Designing a nanobody against a DUF2007 protein

The target, a DUF2007 domain-containing protein from Bacteroidia: MTNHEDLILLFTGSEINANILKEILNDNQIGCLVKNEMRSGLTAGFGGGYPEAEASLYVTNEHFERAKVLLDEFLKSFDSE

The starting nanobody: QVQLVESGGGLVQAGGSLRLSCAASGRTLRNYGVGWFRQAQGKEREFVATIGSRNDETYYTNSVKGRFTISRDDATNTVYLQMNSLKPEDTAIYYCAAITRTRGSGSYRYDLEYYWGQGTQVTVSS

Predicted structure:
Amino acid sequence: MTNHEDLILLFTGSEINANILKEILNDNQIGCLVKNEMRSGLTAGFGGGYPEAEASLYVTNEHFERAKVLLDEFLKSFDSE
Amino acid sequence: QVQLVESGGGLVQAGGSLRLSCAASGRTLRNYGVGWFRQAQGKEREFVATIGSRNDETYYTNSVKGRFTISRDDATNTVYLQMNSLKPEDTAIYYCAAITRTRGSGSYRYDLEYYWGQGTQVTVSS
């Protein structure tokens, strides 16, 4: 058993996607923290970087497994078959 | 490559309705998820509603639940956002985006790509 009351990284990617996942988690009573990782690379990669700013999303150890399932289902909804 | 054109924005009084359209060309939207996003002056772009590519699973930001409805019509290659009971706080530039999962990152991390339209202004007066 670990005493990881600490936040565990669930997701890293675009800020837009982090915010969508945040709403999904909140709808399922899972609290989370989104940290923005935006950098000056926004200006250096100007061809298409605006909505693609980096973000990291954290959940508690208690919620991690359930949050992971919701993340996997969210990403799966954008699979083309 | 998919190209998107939004339309249907405009000036409307509080309590009114607007229907935004996002017409796609170049590729069918059948293989894309689609989302509506908005950006008010001085604020970050926020998601409004998404609809998945494989199913009709939809997600809405809390402030629009019960008032906005996203839908898709694959026969006309168009996605809509029906906006009812509009409030001044809904004033923003609204963007649609085609969303696809990419294989490029290779990690368990997030691998979505977004193809953005140019936006349409919605202004709700009180």
């Amino acid at each position: 058993m670990t005493n990881h009351e600490d936040l565990i990284l669930l997701f890293t990617g675009s800020e837009i996607n982090a915010n969508i996942l945040k709403e999904i988690l909140n709808d399922n009573q899972i609290g989370c923290l989104v940290k923005n990782e935006m950098r000056s690379g926004l200006t250096a990669g100007f061809g298409g970087g605006y909505p693609e700013a980096e973000a990291s999303l954290y959940v508690t150890n208690e919620h991690f497994e359930r949050a992971k399932v919701l993340l996997d289902e969210f990403l799966k909804s954008f699979d083309s078959e | 490559q998919v190209q998107l054109v939004e339309s249907g924005g405009g000036l409307v009084q509080a309590g009114g309705s607007l229907r935004l359209s996002c017409a796609a060309s170049g590729r069918t939207l059948r293989n894309y998820g689609v989302g509506w996003f908005r950006q008010a002056q001085g604020k970050e772009r926020e998601f409004v509603a998404t609809i998945g590519s494989r199913n009709d699973e939809t997600y809405y930001t809390n402030s629009v639940k019960g008032r906005f409805t996203i839908s898709r019509d694959d026969a006309t290659n168009t996605v809509y956002l029906q906006m009812n009971s509009l409030k001044p706080e809904d004033t923003a530039i609204y963007y649609c985006a085609a969303i696809t999962r990419t294989r490029g990152s290779g990690s368990y991390r997030y691998d979505l790509e977004y193809y953005w339209g140019q936006g349409t202004q919605v202004t709700v007066s009180s």

Both chains are numbered sequentially. The site includes the target's strand from Leu9 to Ser14, helical stretches from Ile16 to Asp27 and Lys68 to Phe78, and the tail from Asp79 onward. All structures and binding outcomes here are computed; none is measured.

1. Problem: How does the starting design respond to G52E and S53P in CDR2, with R101W in CDR3?

Solution: It is predicted to bind far worse, with no reliable placement. Ser53 originally hydrogen-bonds to the target's Ser77 and Asp79, while Arg101 forms a salt bridge with Asp79. Proline lacks a backbone NH and tryptophan lacks charge, but no single substitution can be blamed.

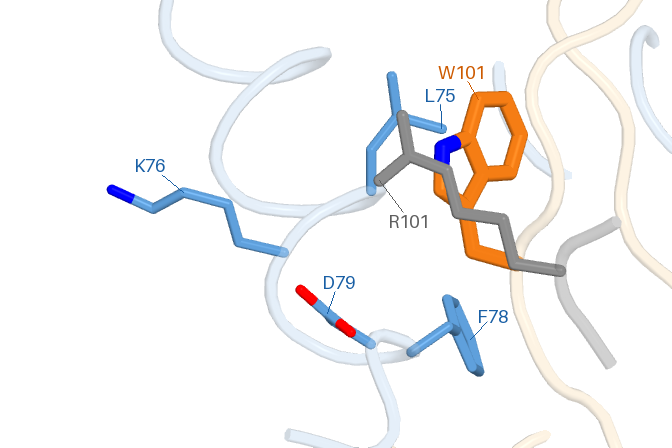
R101W near target Leu75, Phe78 and Asp79, with the old side chain gray, the new orange and target residues blue. In every panel, a dashed line is a polar contact in that particular model; the discussion ignores those that don't recur across predictions.

2. Problem: What follows from L112F and Y114P, both in CDR3?

Solution: Predicted affinity falls sharply, leaving no dependable pose. Leu112 lies against the target's Asn17, Phe74, Leu75 and Phe78, and Tyr114 hydrogen-bonds to Asn17. Proline cannot make that side-chain bond and may distort the loop, though the substitutions are not separated here.

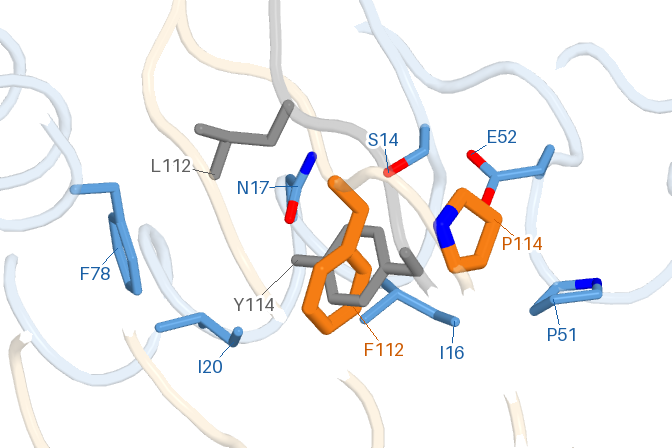
L112F and Y114P overlaid on the earlier pose, near target Ile16, Asn17 and Phe78.

3. Problem: What does L112D do alone?

Solution: It is predicted to destabilize the complex greatly, and no trustworthy arrangement emerges. Burying a carboxylate among the target's Phe74, Leu75 and Phe78 probably costs too much in lost hydration.

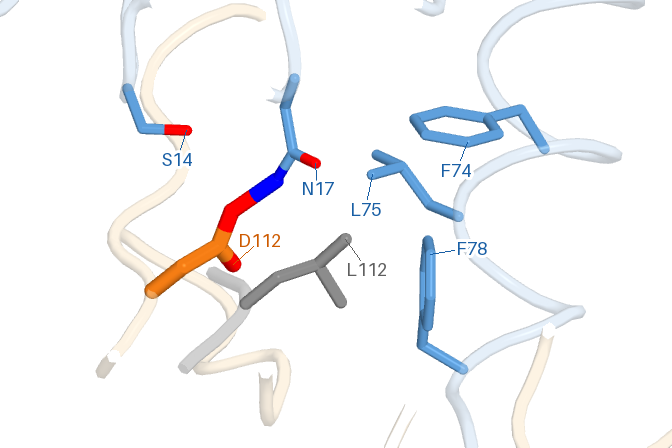
L112D beside target Asn17, Phe74, Leu75 and Phe78.

4. Problem: How does R54Q, in CDR2, fare?

Solution: Predicted affinity is essentially unchanged. Arg54 rests against the target's Asp79 without a salt bridge, and glutamine only brushes that region, so the charge seems dispensable.

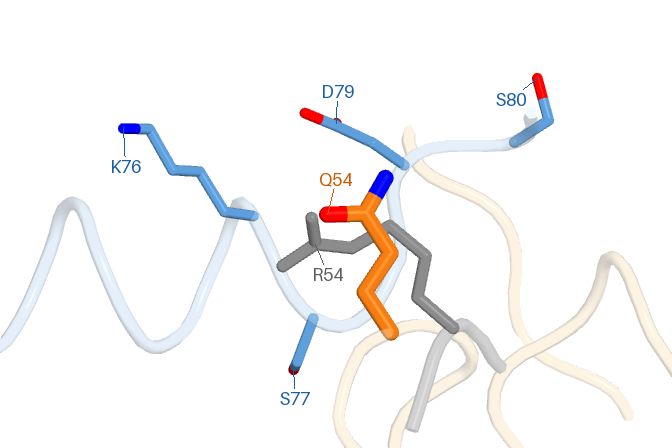
R54Q near target Lys76, Ser77, Asp79 and Ser80.

5. Problem: What happens with R54I and E57K in CDR2, plus T100K in CDR3?

Solution: The candidate is predicted to bind better and becomes the working design. Ile54 keeps the contact with target Asp79, while positions 57 and 100 still only graze Ser77 and Phe78. Binder Tyr110 gains contact with target Leu71. Added positive charge may suit this acidic target, but the contacts single out no substitution.

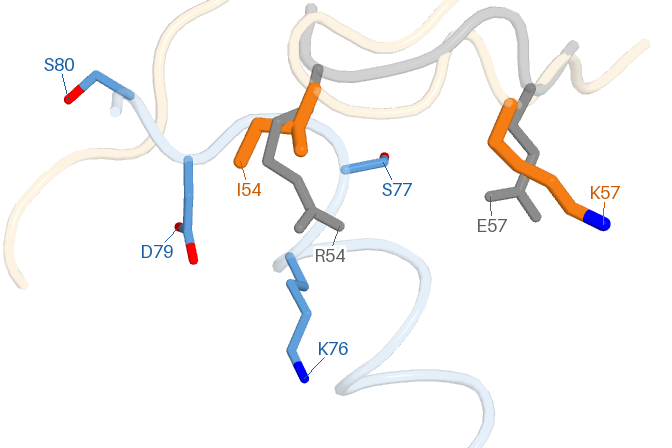
R54I and E57K near target Ser77, Asp79 and Ser80.

6. Problem: What is the effect of Y108F, in CDR3?

Solution: Predicted binding holds about level, so Tyr108 stays. Phenylalanine keeps the backbone hydrogen bond to target Thr12 and the contact with Leu9, adding Leu10. The hydroxyl appears unimportant.

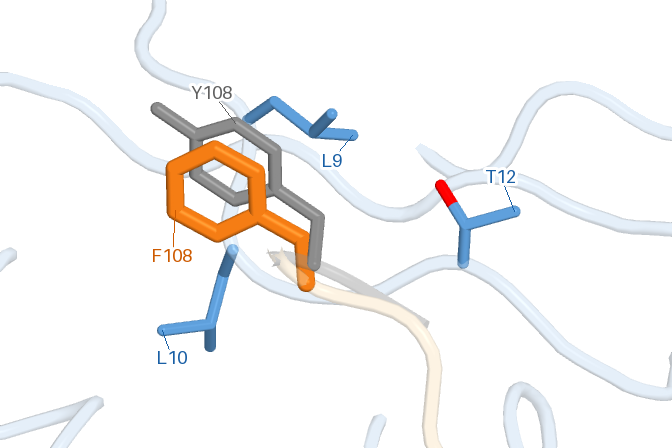
Y108F beside target Leu9, Leu10 and Thr12.

7. Problem: How do R109V and L112F, in CDR3, perform together?

Solution: Predicted affinity rises, and both are carried forward. Valine gives up a salt bridge to target Glu54 but removes a likely repulsion from Arg39. Phe112 trades target Phe74 for Phe11 while retaining Asn17, Leu75 and Phe78, and binder Gly33 gains a backbone hydrogen bond to Ser77. Either substitution could be responsible. Since Phe112 is accommodated here, suspicion for candidate 2 falls on Pro114.

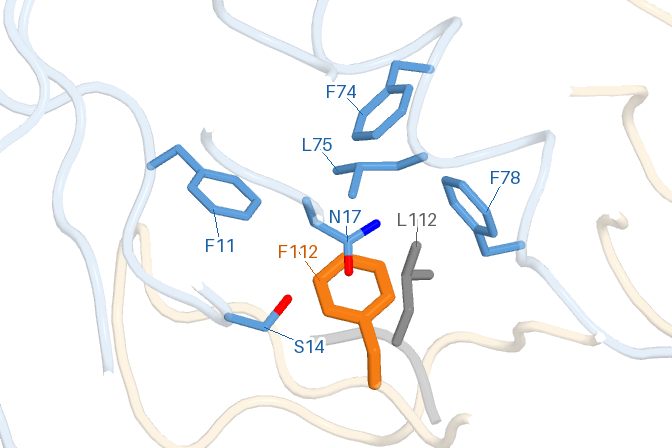
L112F among target Phe11, Asn17, Phe74, Leu75 and Phe78.

8. Problem: What does Y32L, in CDR1, do?

Solution: The candidate is predicted to bind worse. Tyr32 only skims target Ser77, and leucine makes no lasting contact. Binder Asn55 now reaches Ser77, but Gly33 loses its bond there and Phe37 loses target Ile20. Tyrosine may help position the neighboring backbone.

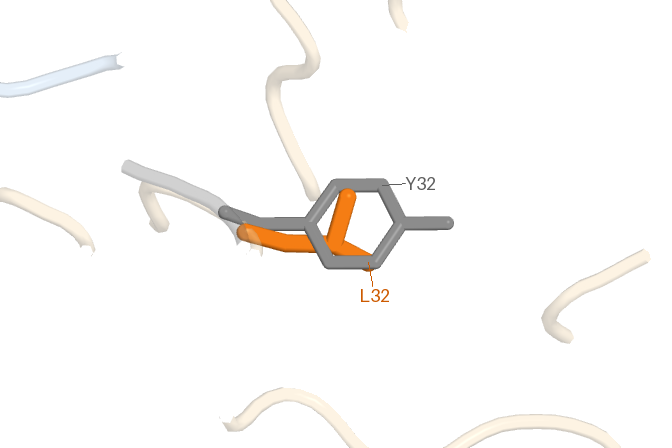
Y32L, with no target residue close enough to draw.

9. Problem: What comes of V109E, in CDR3?

Solution: It is predicted to destabilize the complex. Glutamate forms no salt bridge with target Arg39 and only brushes Thr12. The Gly33 bond disappears, as do contacts from Tyr108 to target Leu10 and from Phe112 to Phe11. Nearby target Glu54 may disfavor the negative charge.

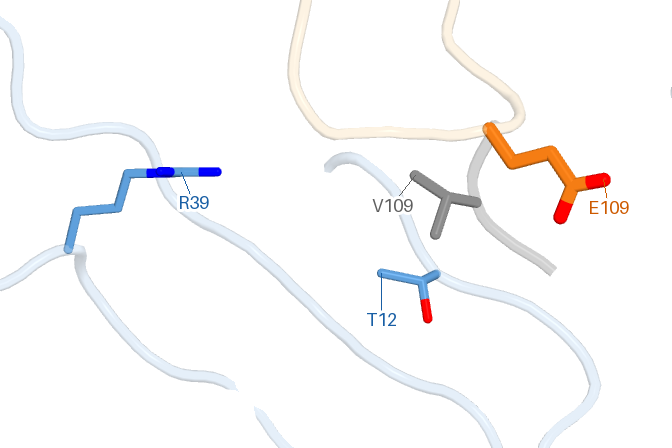
V109E near target Thr12 and Arg39.

10. Problem: How does Y108A compare with the working design?

Solution: It is predicted to stabilize the complex, and Ala108 is kept. Alanine gives up target Leu10 but retains Leu9 and the backbone bond to Thr12. With tyrosine, phenylalanine and alanine all making that bond, the ring seems unnecessary, although the contacts do not explain the gain.

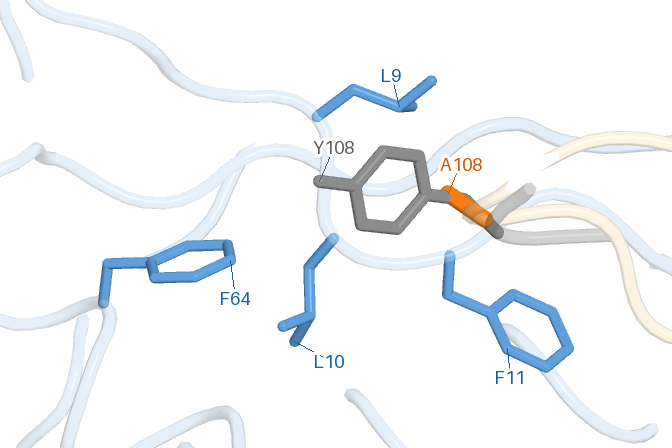
Y108A near target Leu9, Leu10 and Phe11.

11. Problem: What about Y115H, at the end of CDR3?

Solution: Predicted affinity hardly moves, and Tyr115 remains. Neither side chain makes sustained contact with the target.

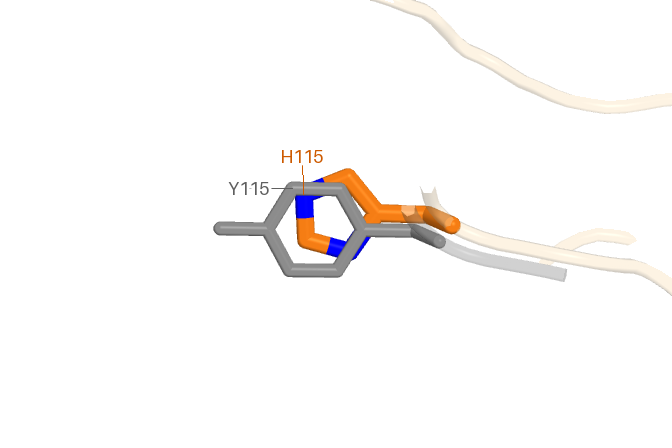
Y115H, with no target residue near enough to show.

12. Problem: What results from F112Y?

Solution: The candidate is predicted to bind much worse and cannot be placed with confidence. Phe112 nestles among the target's Phe11, Asn17, Leu75 and Phe78. The added hydroxyl probably crowds this largely nonpolar pocket or is buried without a partner.

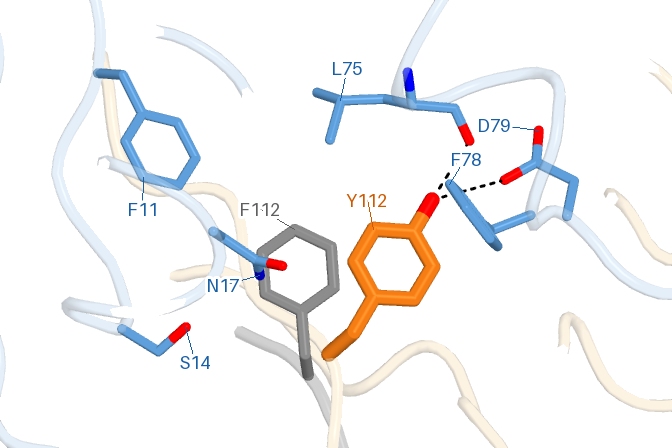
F112Y among target Phe11, Asn17, Leu75 and Phe78.

13. Problem: What follows from G52T in CDR2, with R101H and F112Q in CDR3?

Solution: Predicted affinity drops steeply, and the pose is uncertain. Threonine adds bulk near target Ser77, histidine is a poor stand-in for arginine's salt bridge to Asp79, and glutamine brings polarity to the Phe112 pocket. Any of these could contribute.

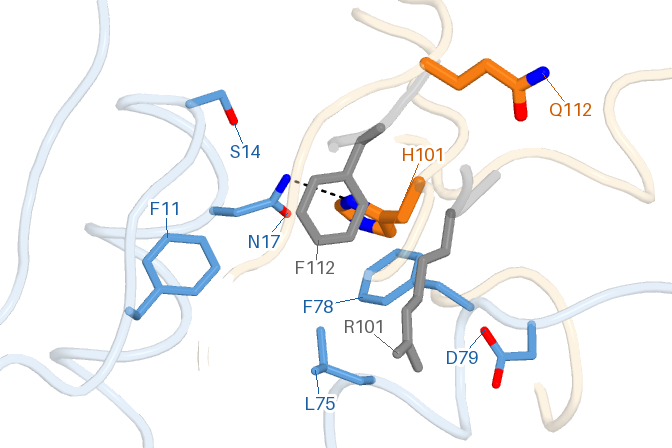
F112Q and R101H near target Phe11, Leu75, Phe78 and Asp79.

14. Problem: How does the working design respond to S53P in CDR2, plus R101Y and Y114D in CDR3?

Solution: The combination is predicted to destabilize the complex severely, with no credible docking. It threatens Ser53's hydrogen bonds, removes Arg101's charge, and replaces a ring that covers target Ile16 and hydrogen-bonds to Ser14 and Asn17. Their separate costs are unknown.

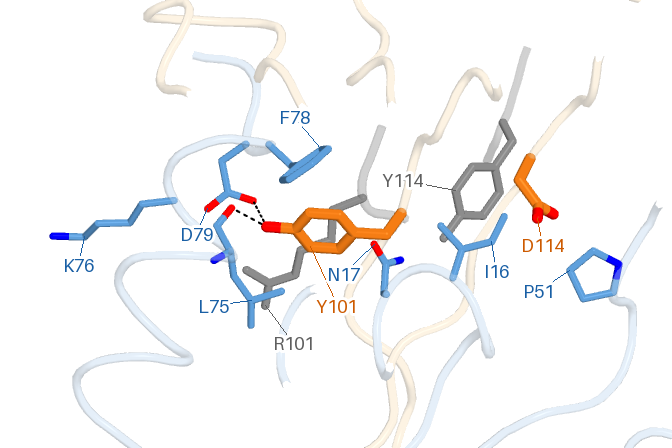
R101Y and Y114D near target Ile16, Asn17, Phe78 and Asp79.

15. Problem: What do Y32F in CDR1 and Y59W in CDR2 do?

Solution: Predicted affinity falls. Trp59 keeps tyrosine's contacts with target Ile24 and Phe74 and adds Glu73, while Phe32, like Leu32 earlier, loses the light touch on Ser77. The missing hydroxyl or the bulkier tryptophan could be the cause.

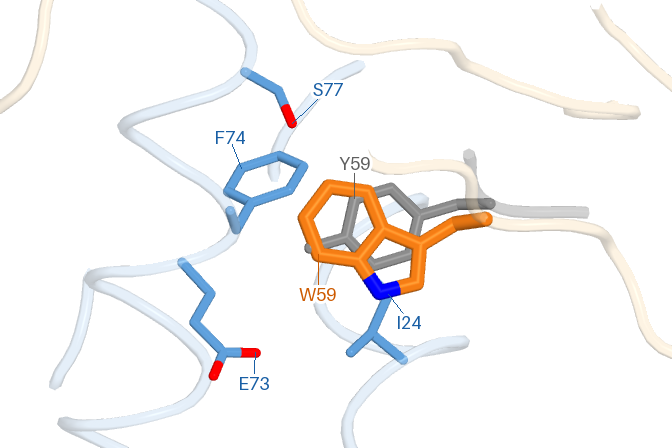
Y59W beside target Ile24, Glu73 and Phe74.

16. Problem: What happens with K100R and Y110K, both in CDR3?

Solution: The candidate is predicted to bind far worse, and its pose shifts. Tyr110 lies against the target's Phe11, Leu71 and Leu75 and bonds to Thr12's backbone; lysine retains none of this. Arg100 contacts Ser80, but binder Asn31, Gly33 and Thr61 lose interactions with Ser80, Ser77 and Glu23. Losing the aromatic ring is the likelier cause, though it is not isolated.

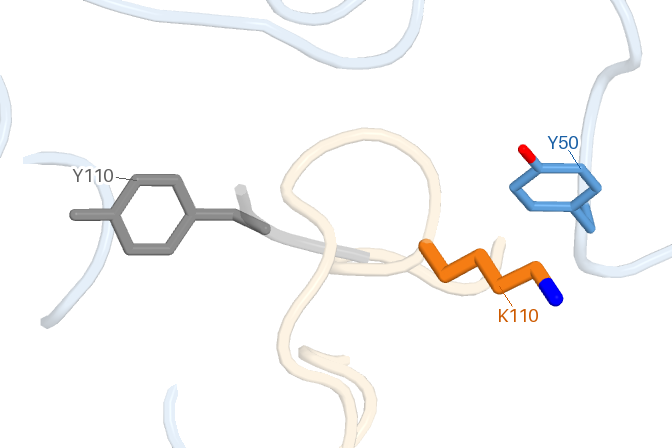
Y110K near target Tyr50, with the old binder overlaid on the new pose.

The best design overall is candidate 10, carrying R54I, E57K, T100K, Y108A, R109V and L112F. It is predicted to bind far better than the start, with moderate confidence in the modelled interface.

Its sequence: QVQLVESGGGLVQAGGSLRLSCAASGRTLRNYGVGWFRQAQGKEREFVATIGSINDKTYYTNSVKGRFTISRDDATNTVYLQMNSLKPEDTAIYYCAAIKRTRGSGSAVYDFEYYWGQGTQVTVSS

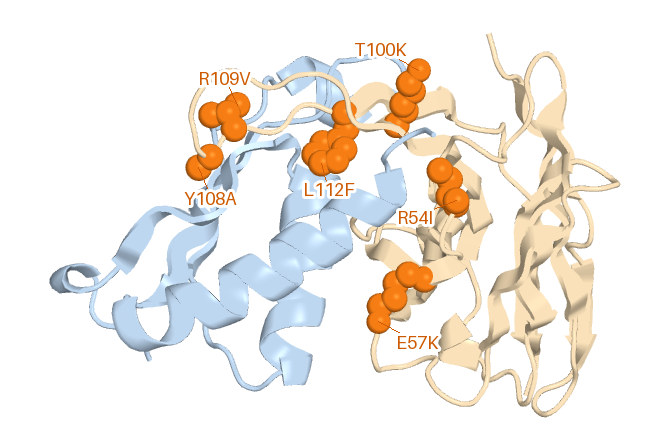
The final complex, with the target pale blue, the binder pale orange and changed side chains as orange spheres.

The predictions favor a binder that covers the target's nonpolar patch of Phe11, Leu71, Leu75 and Phe78, using Tyr110 and a hydrophobic residue at 112. Phenylalanine or leucine fits there, while aspartate and even tyrosine fare badly. Beside the target's strand, they favor small Ala108 and uncharged Val109 over a ring at 108 or glutamate at 109, with the backbones of 108 and 110 bonding to Thr12.

Around this core, the favored design keeps Arg101 paired with target Asp79, Gly33 and Ser53 bonded to Ser77, and Tyr114 bonded to Ser14 and Asn17. Binder Phe37, Phe47, Tyr59 and Trp116 cover target Ile16, Ile20 and Ile24, and Lys65 pairs with Asp27. Tyr32 is best retained, whereas positions 54 and 115 appear tolerant. Proline at 53 or 114, larger residues at 52, replacements for Arg101 and lysine at 110 all warrant caution, though each is tested only alongside other substitutions.